Scientist: The target is a putative two-component response regulator protein from Rhodospirillales. Its site is a largely helical, methionine-rich surface with acidic residues and a loop beside it.

The target sequence is: MKRESTGRRVLVIEDEMMVAMGLEMALEDAGYDVVGPFGRLDQALDAACNERMDVALLDVNVRGEDIFPVADILAARGIPYVFLTGYGRDILPARFGSGRILSKPFQAIQLVAAVRELTA

The starting design, a 66-residue minibinder, is: MEELEEILLREFRRIFGRRFPSRRQVRAFRRALRYILEDGNVDNFEDAEEFLEKFVEYLRLLFGVN

Modelled complex:
Amino acid sequence: MKRESTGRRVLVIEDEMMVAMGLEMALEDAGYDVVGPFGRLDQALDAACNERMDVALLDVNVRGEDIFPVADILAARGIPYVFLTGYGRDILPARFGSGRILSKPFQAIQLVAAVRELTA
Amino acid sequence: MEELEEILLREFRRIFGRRFPSRRQVRAFRRALRYILEDGNVDNFEDAEEFLEKFVEYLRLLFGVN
Repeated sequence: MKRESTGRRVLVIEDEMMVAMGLEMALEDAGYDVVGPFGRLDQALDAACNERMDVALLDVNVRGEDIFPVADILAARGIPYVFLTGYGRDILPARFGSGRILSKPFQAIQLVAAVRELTA
Repeated sequence: MEELEEILLREFRRIFGRRFPSRRQVRAFRRALRYILEDGNVDNFEDAEEFLEKFVEYLRLLFGVN
């Protein structure tokens, strides 16, 4: 039996394709299964409603649109998530004031640590 | 399409050979590449080479490889 798989599924919402591909590589290398990556809000909404996942990585700005409706769906489902942002916490609506953030630029080690913490 | 994947894997191995990629990373990369190309974001071979160079530079930063 391979020790490499965690059996955990990670939703990835990211509209910048290089970043999305890198996130998938880092997560797969750490043994996670990736749901997505998805680069459009309509895809993200559909996935948040209909896909199984254990944690989500949500770019705050997806093609100029806000990710927050997706975060609301995930919160209602009890699924933990992390916002990926190039800005500080100030861009988050007040209802996400205690939300988890991973500030760009980040390394794969930081990403995987955040995911492990939320899926432990 | 297969040509782009083979070129990328060759460059990937040239730059990261001792450290990356794992077989899992290669599979994830192929899925992501197909997603990008099927969405029509890269239309020809020369643009694909430029994309690959930028992608490799991004991966160096992401994985902390100089």

How do they meet?

Colleague: All the structures and effects here are model predictions, untested by experiment. Binder helix 3 lays F51, F55, Y58 and L59 over the target's M18, V19, M21 and M25, while its L62 forms a backbone hydrogen bond with target A108. On binder helix 2, Y35 covers target M17, and R24 and R31 form salt bridges with target E28 and E24, respectively.

Scientist: Suppose the binder acquires A32L. Which way would binding move?

Colleague: Probably nowhere; the prediction is about flat. Alanine and leucine at this helix 2 position both touch target M21, and binder A28 loses contact with target E24. The extra bulk brings no evident benefit, so the starting design stays.

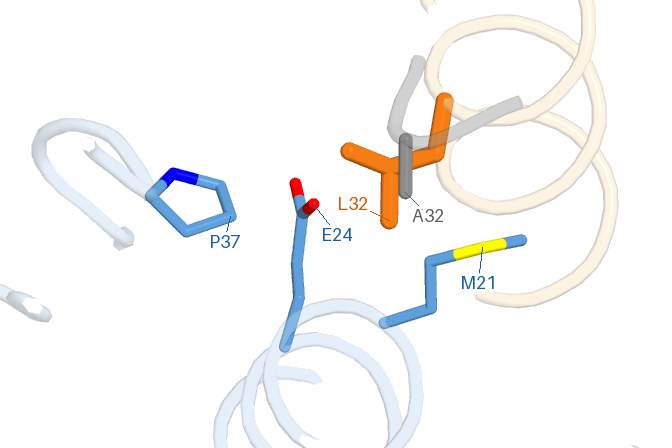
A32L is shown near target M21, E24 and P37, with the old side chain gray, the new one orange and target residues blue. Dashes in these pictures mark polar contacts in a single prediction; only those that persist from model to model count as bonds in the text.

Scientist: Is binding lost with R24L+Y58L?

Colleague: Yes, predicted binding declines, and the mutant has no reliable placement. It gives up the charge that pairs with target E28 and the ring that covers target M18 and V19. Either loss could be responsible.

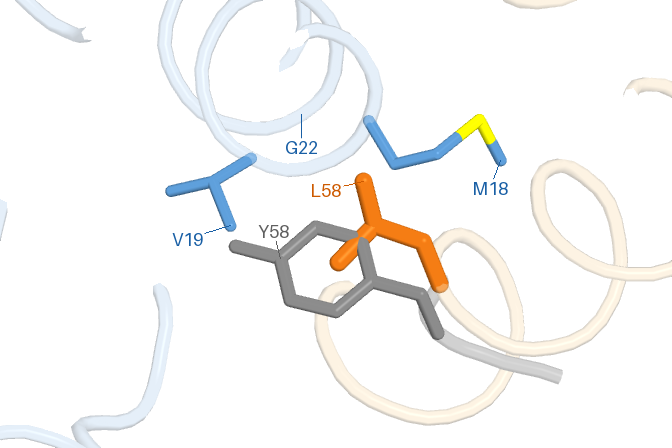
Y58L is shown with target M18, V19 and G22.

Scientist: Tell me if F20L+R31L compromises binding.

Colleague: Yes, it is expected to, and the binder's position becomes uncertain. Binder F20, in a loop, has no stable target contact in the starting design, whereas R31 pairs with target E24. Losing that salt bridge is a plausible cause, though the replacements aren't separated.

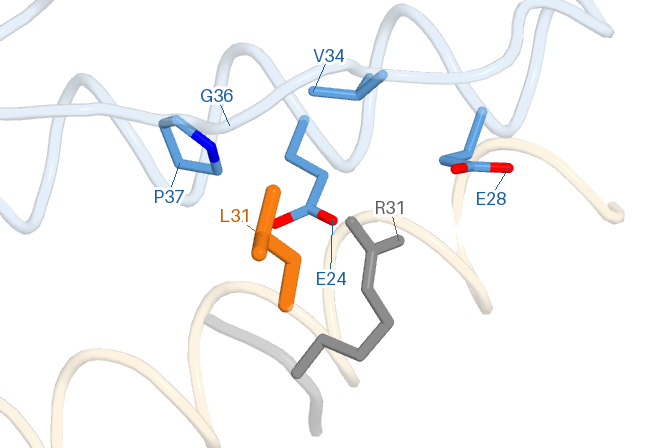
R31L is overlaid on the earlier design's pose near target E24 and E28.

Scientist: Up, down, or flat: binding after R31Y+L33D?

Colleague: Down, the model says, with no clear docking arrangement. Tyrosine cannot replace arginine's charge opposite target E24. Binder L33 only grazes target M21, but aspartate there might destabilize helix 2 or repel the acidic site. The starting design is still the best design so far.

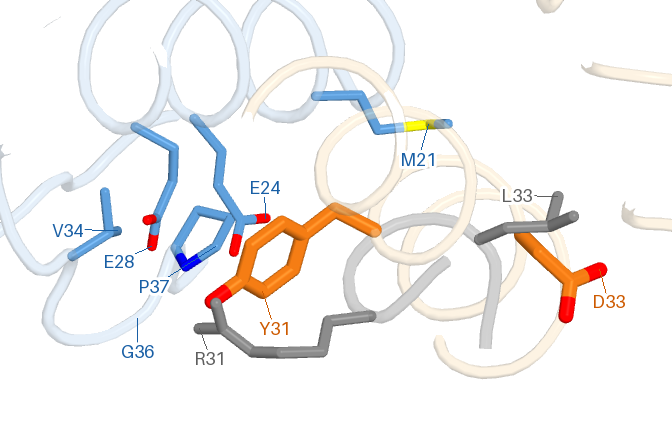
R31Y+L33D is overlaid on the earlier design's pose near target M21, E24 and E28.

Scientist: True or false: the mutant with R24L alone binds less tightly than the best design so far.

Colleague: False; it is predicted to bind more tightly, and R24L is carried forward. The salt bridge to target E28 gives way to leucine resting against target D29, and the binder shifts. Binder R23 and R27 now pair with target D29 and E28, respectively. Binder A28 moves from target E24 to M25, while binder F12 and A32 lose their contacts. The new charge pairs may more than repay the old one. This also points to Y58L as the likely liability in R24L+Y58L.

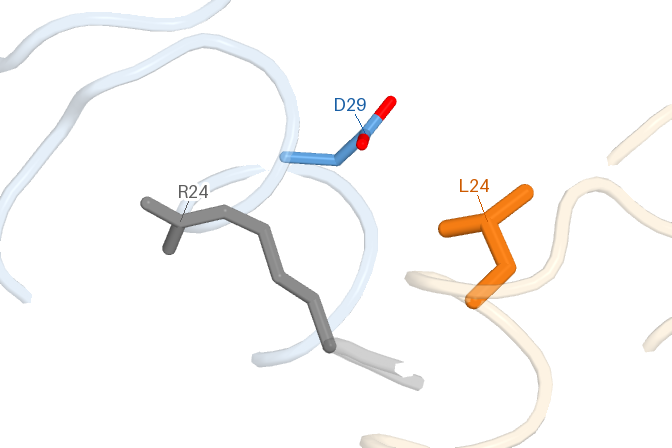
R24L is shown beside target D29, with the old binder laid onto the new pose.

Scientist: Predict the direction in which Y35L shifts affinity.

Colleague: Downward; predicted affinity drops. The tyrosine on helix 2 lies against target M17, and with leucine no dependable pose emerges. Methionine packs well against aromatic faces, which a shorter, branched side chain may imitate poorly.

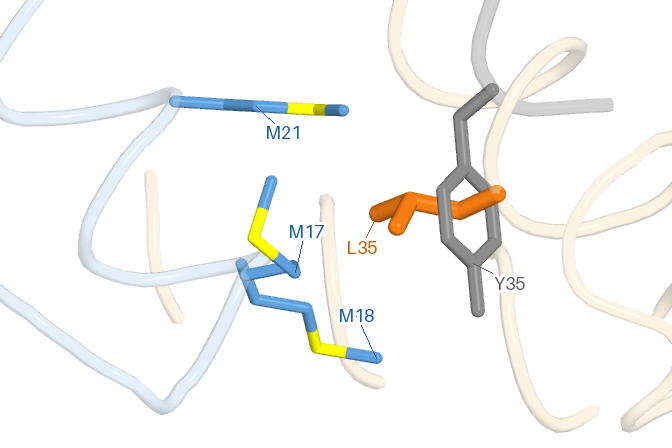
Y35L is shown with target M17, M18 and M21.

Scientist: If the best design so far acquires F55Y, where would binding go?

Colleague: Downward, according to the prediction. Binder F55 sits among target M18, M21 and M25, and the mutant cannot be placed confidently. Tyrosine adds only a hydroxyl, but burying that polar group without a good hydrogen-bond partner is probably costly.

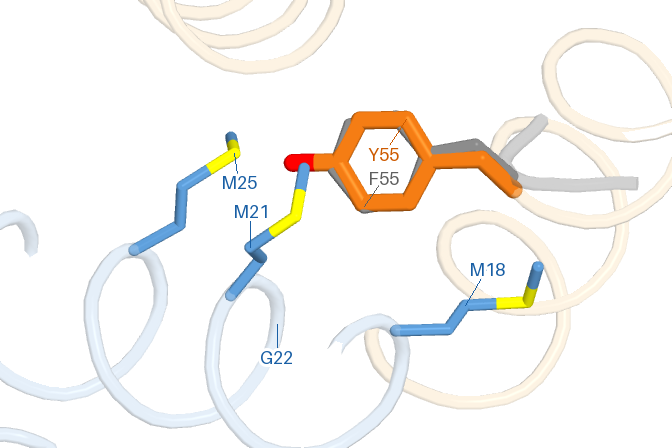
F55Y is shown with target M18, M21, G22 and M25.

Scientist: Is binding lost with K54R+L61F?

Colleague: No, predicted binding improves, and both helix 3 replacements are kept. Arginine touches target M18 as lysine does. L61 only brushes target Q107, whereas phenylalanine lies along the target's P105, F106 and Q107, with a backbone hydrogen bond to Q107. Binder R27 loses its bridge to target E28. Wider coverage of the loop is the likelier source of the gain, though neither replacement is tested alone.

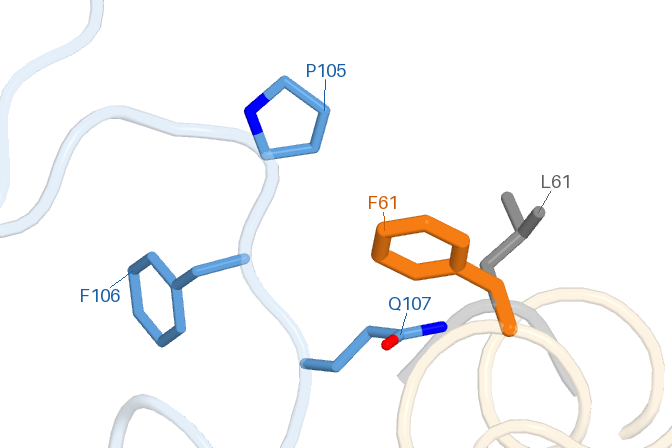
L61F is shown with target P105, F106 and Q107.

Scientist: Tell me if A32L compromises binding in this new background.

Colleague: Yes, modelled binding is weaker, so alanine stays. Neither residue makes a lasting target contact here, so the contacts don't explain the decline. A replacement that is neutral in one design need not be neutral in another.

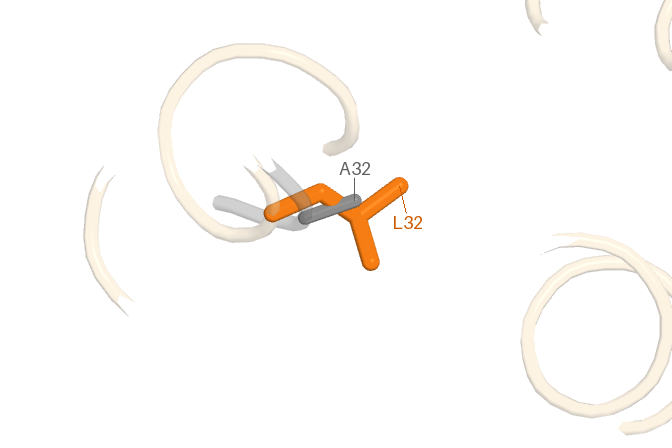
A32L is shown with no target residue close enough to draw.

Scientist: Up, down, or flat after F55A+Y58L?

Colleague: Sharply down in the prediction, with no trustworthy pose. Binder F55 covers target M18 and M21, and Y58 covers target M18 and V19. Removing both rings probably hollows out the middle of the hydrophobic interface.

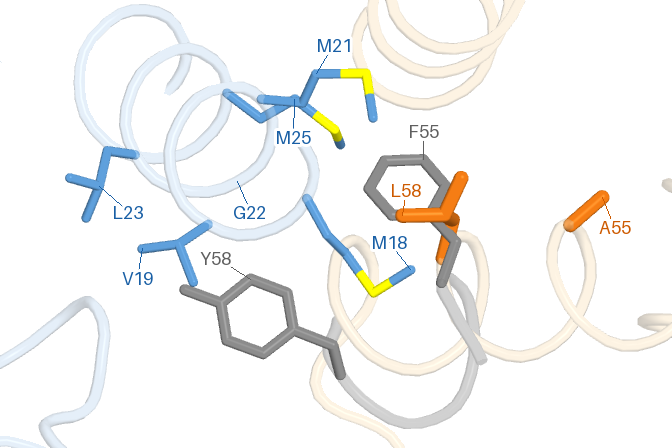
F55A+Y58L is overlaid on the earlier design's pose near target M18, V19, M21 and M25.

Scientist: True or false: the F55R mutant binds less tightly than the best design so far.

Colleague: True, it is predicted to bind far less tightly, and its placement is unresolved. Arginine would put a charge where phenylalanine meets target M18 and M21. As with tyrosine, the likely problem is polarity in a greasy patch.

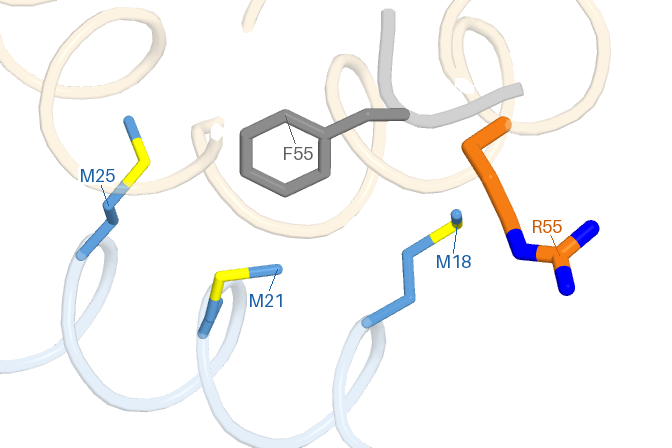
F55R is overlaid on the earlier design's pose near target M18, M21 and M25.

Scientist: Predict which way A28S shifts affinity.

Colleague: Downward; affinity is expected to fall. Alanine on helix 2 nestles against target M25, whereas serine hydrogen-bonds to target E28. The pose shifts, bringing binder I36 onto target M17 and binder R23 away from the like charge of target R3. However, binder R23 and L24 both lose target D29. The gains apparently fail to cover the lost packing and salt bridge.

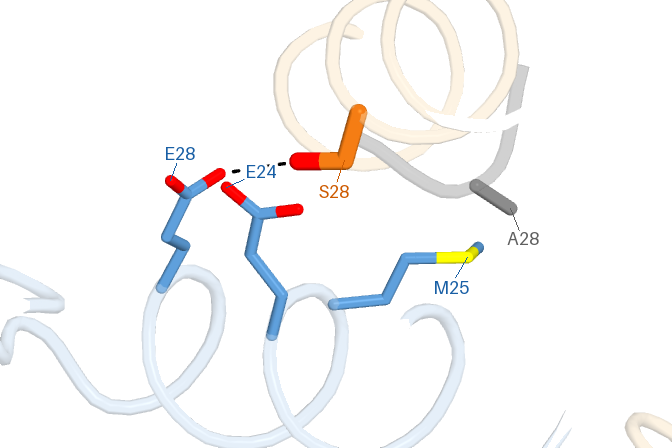
A28S is shown with target E24, M25 and E28, with the old binder laid onto the new pose.

Scientist: Suppose the best design so far takes on L59H. Which way would binding move?

Colleague: Steeply downward, by the model's estimate. Leucine on helix 3 rests on target M25, and the histidine mutant finds no convincing arrangement. A polar, rigid ring probably suits that nonpolar contact poorly.

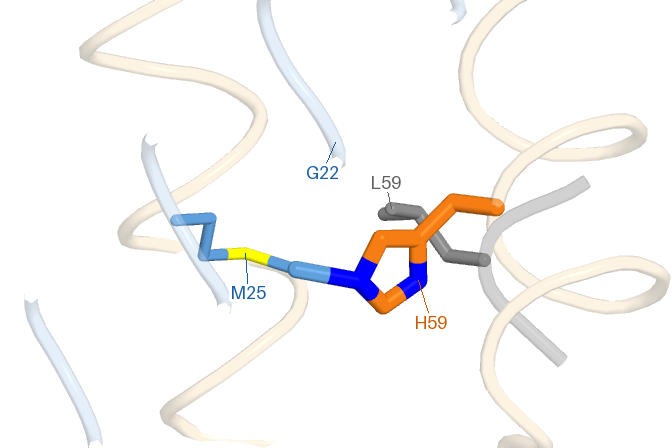
L59H is shown with target G22 and M25.

Scientist: Is binding lost with F55Y+L62D?

Colleague: Yes, computed binding declines greatly, leaving the pose uncertain. Binder L62 fits against target G22, Q107 and A108, where aspartate would bury a charge. F55Y, among the target's methionines, is already unfavorable alone. The larger drop suggests that L62D adds harm, although the backgrounds differ.

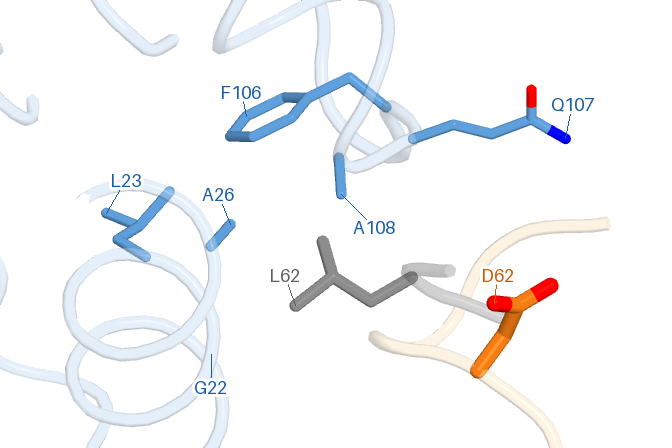
L62D is shown with target G22, Q107 and A108.

Scientist: Tell me if F29R+Y35F compromises binding.

Colleague: It doesn't; predicted binding is far stronger, and both helix 2 replacements are carried forward. Binder Y35 touches target M17, while phenylalanine reaches both M17 and M21. Shedding the hydroxyl may let the ring settle between them. Binder position 29 has no persistent target contact before or after, but arginine could complement the acidic site from a distance, so the credit can't be assigned.

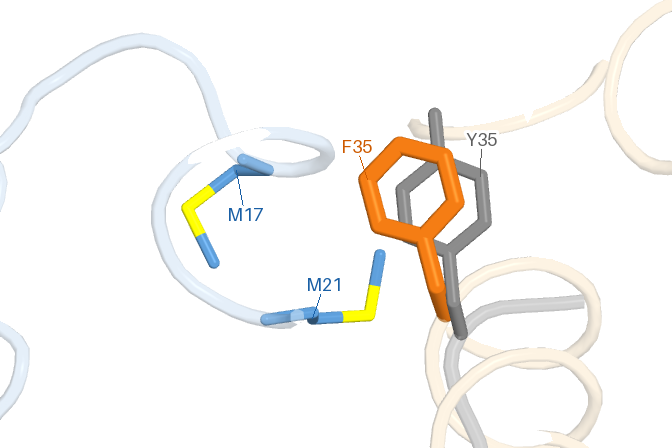
Y35F is shown with target M17 and M21.

Scientist: Up, down, or flat: binding after L62F+F63Y?

Colleague: Far down, as modelled, so neither is kept. At the end of helix 3, F62 retains leucine's contacts and backbone hydrogen bond and adds target L23, A26 and F106. Binder Y63 holds target M25 and A108 but loses A26. Elsewhere, binder R34 gains a bridge to target E24, and binder L24 leaves target D29. The contacts don't readily explain so large a drop, though crowding or a buried hydroxyl might.

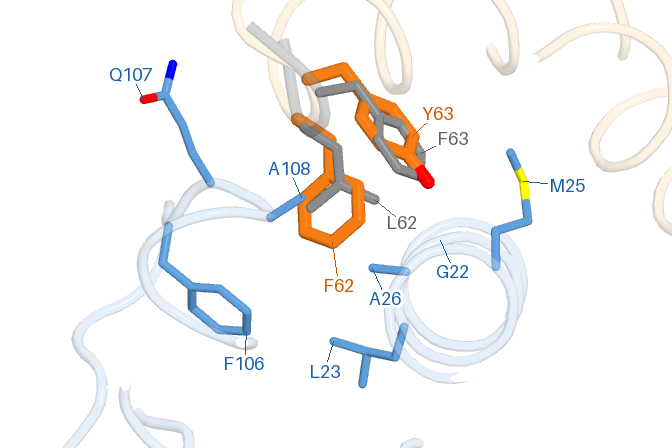
L62F+F63Y is shown with target L23, M25, A26, F106 and A108.

Scientist: Which design is best overall?

Colleague: The one carrying R24L+F29R+Y35F+K54R+L61F, which has a confidently modelled interface and is predicted to bind far better than the start.

Its sequence is: MEELEEILLREFRRIFGRRFPSRLQVRARRRALRFILEDGNVDNFEDAEEFLERFVEYLRFLFGVN

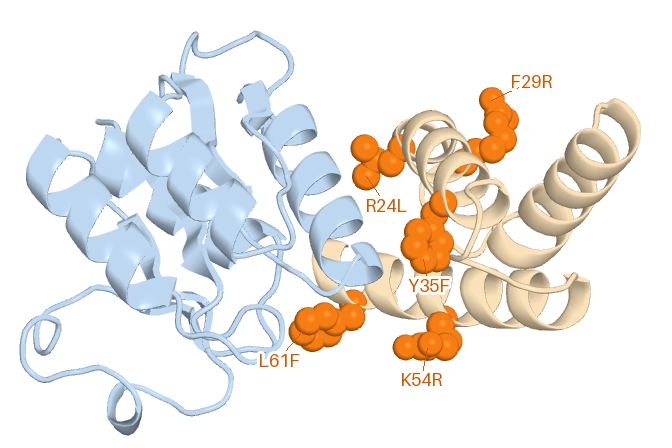
The whole final complex is shown with the target pale blue, the binder pale orange and side chains that differ from the start as orange spheres.

Scientist: What does this target want from a binder?

Colleague: The predictions favor a nonpolar face over the target's M17, M18, V19, M21 and M25, built from aromatic rings at binder positions 35, 51, 55 and 58 and leucine at 59. Binder F61, L62 and F63 extend that face to the target's P105 to A108 stretch, with backbone hydrogen bonds from 61 and 62. At the acidic rim, they favor binder L24 and a small, nonpolar A28, with binder R23 pairing with target D29 and binder R31 with target E24 and E28. Binder R29, F35, R54 and F61 are supported only as members of pairs.

The predictions argue against polar or charged side chains at binder positions 55 and 59, and probably 62, and against trading the ring at 35, and probably 58, for leucine. Both mutants lacking binder R31 fare worse, as does enlarging 62 and 63 together. An added contact or hydrogen bond seems worthwhile only if the interface as a whole still fits.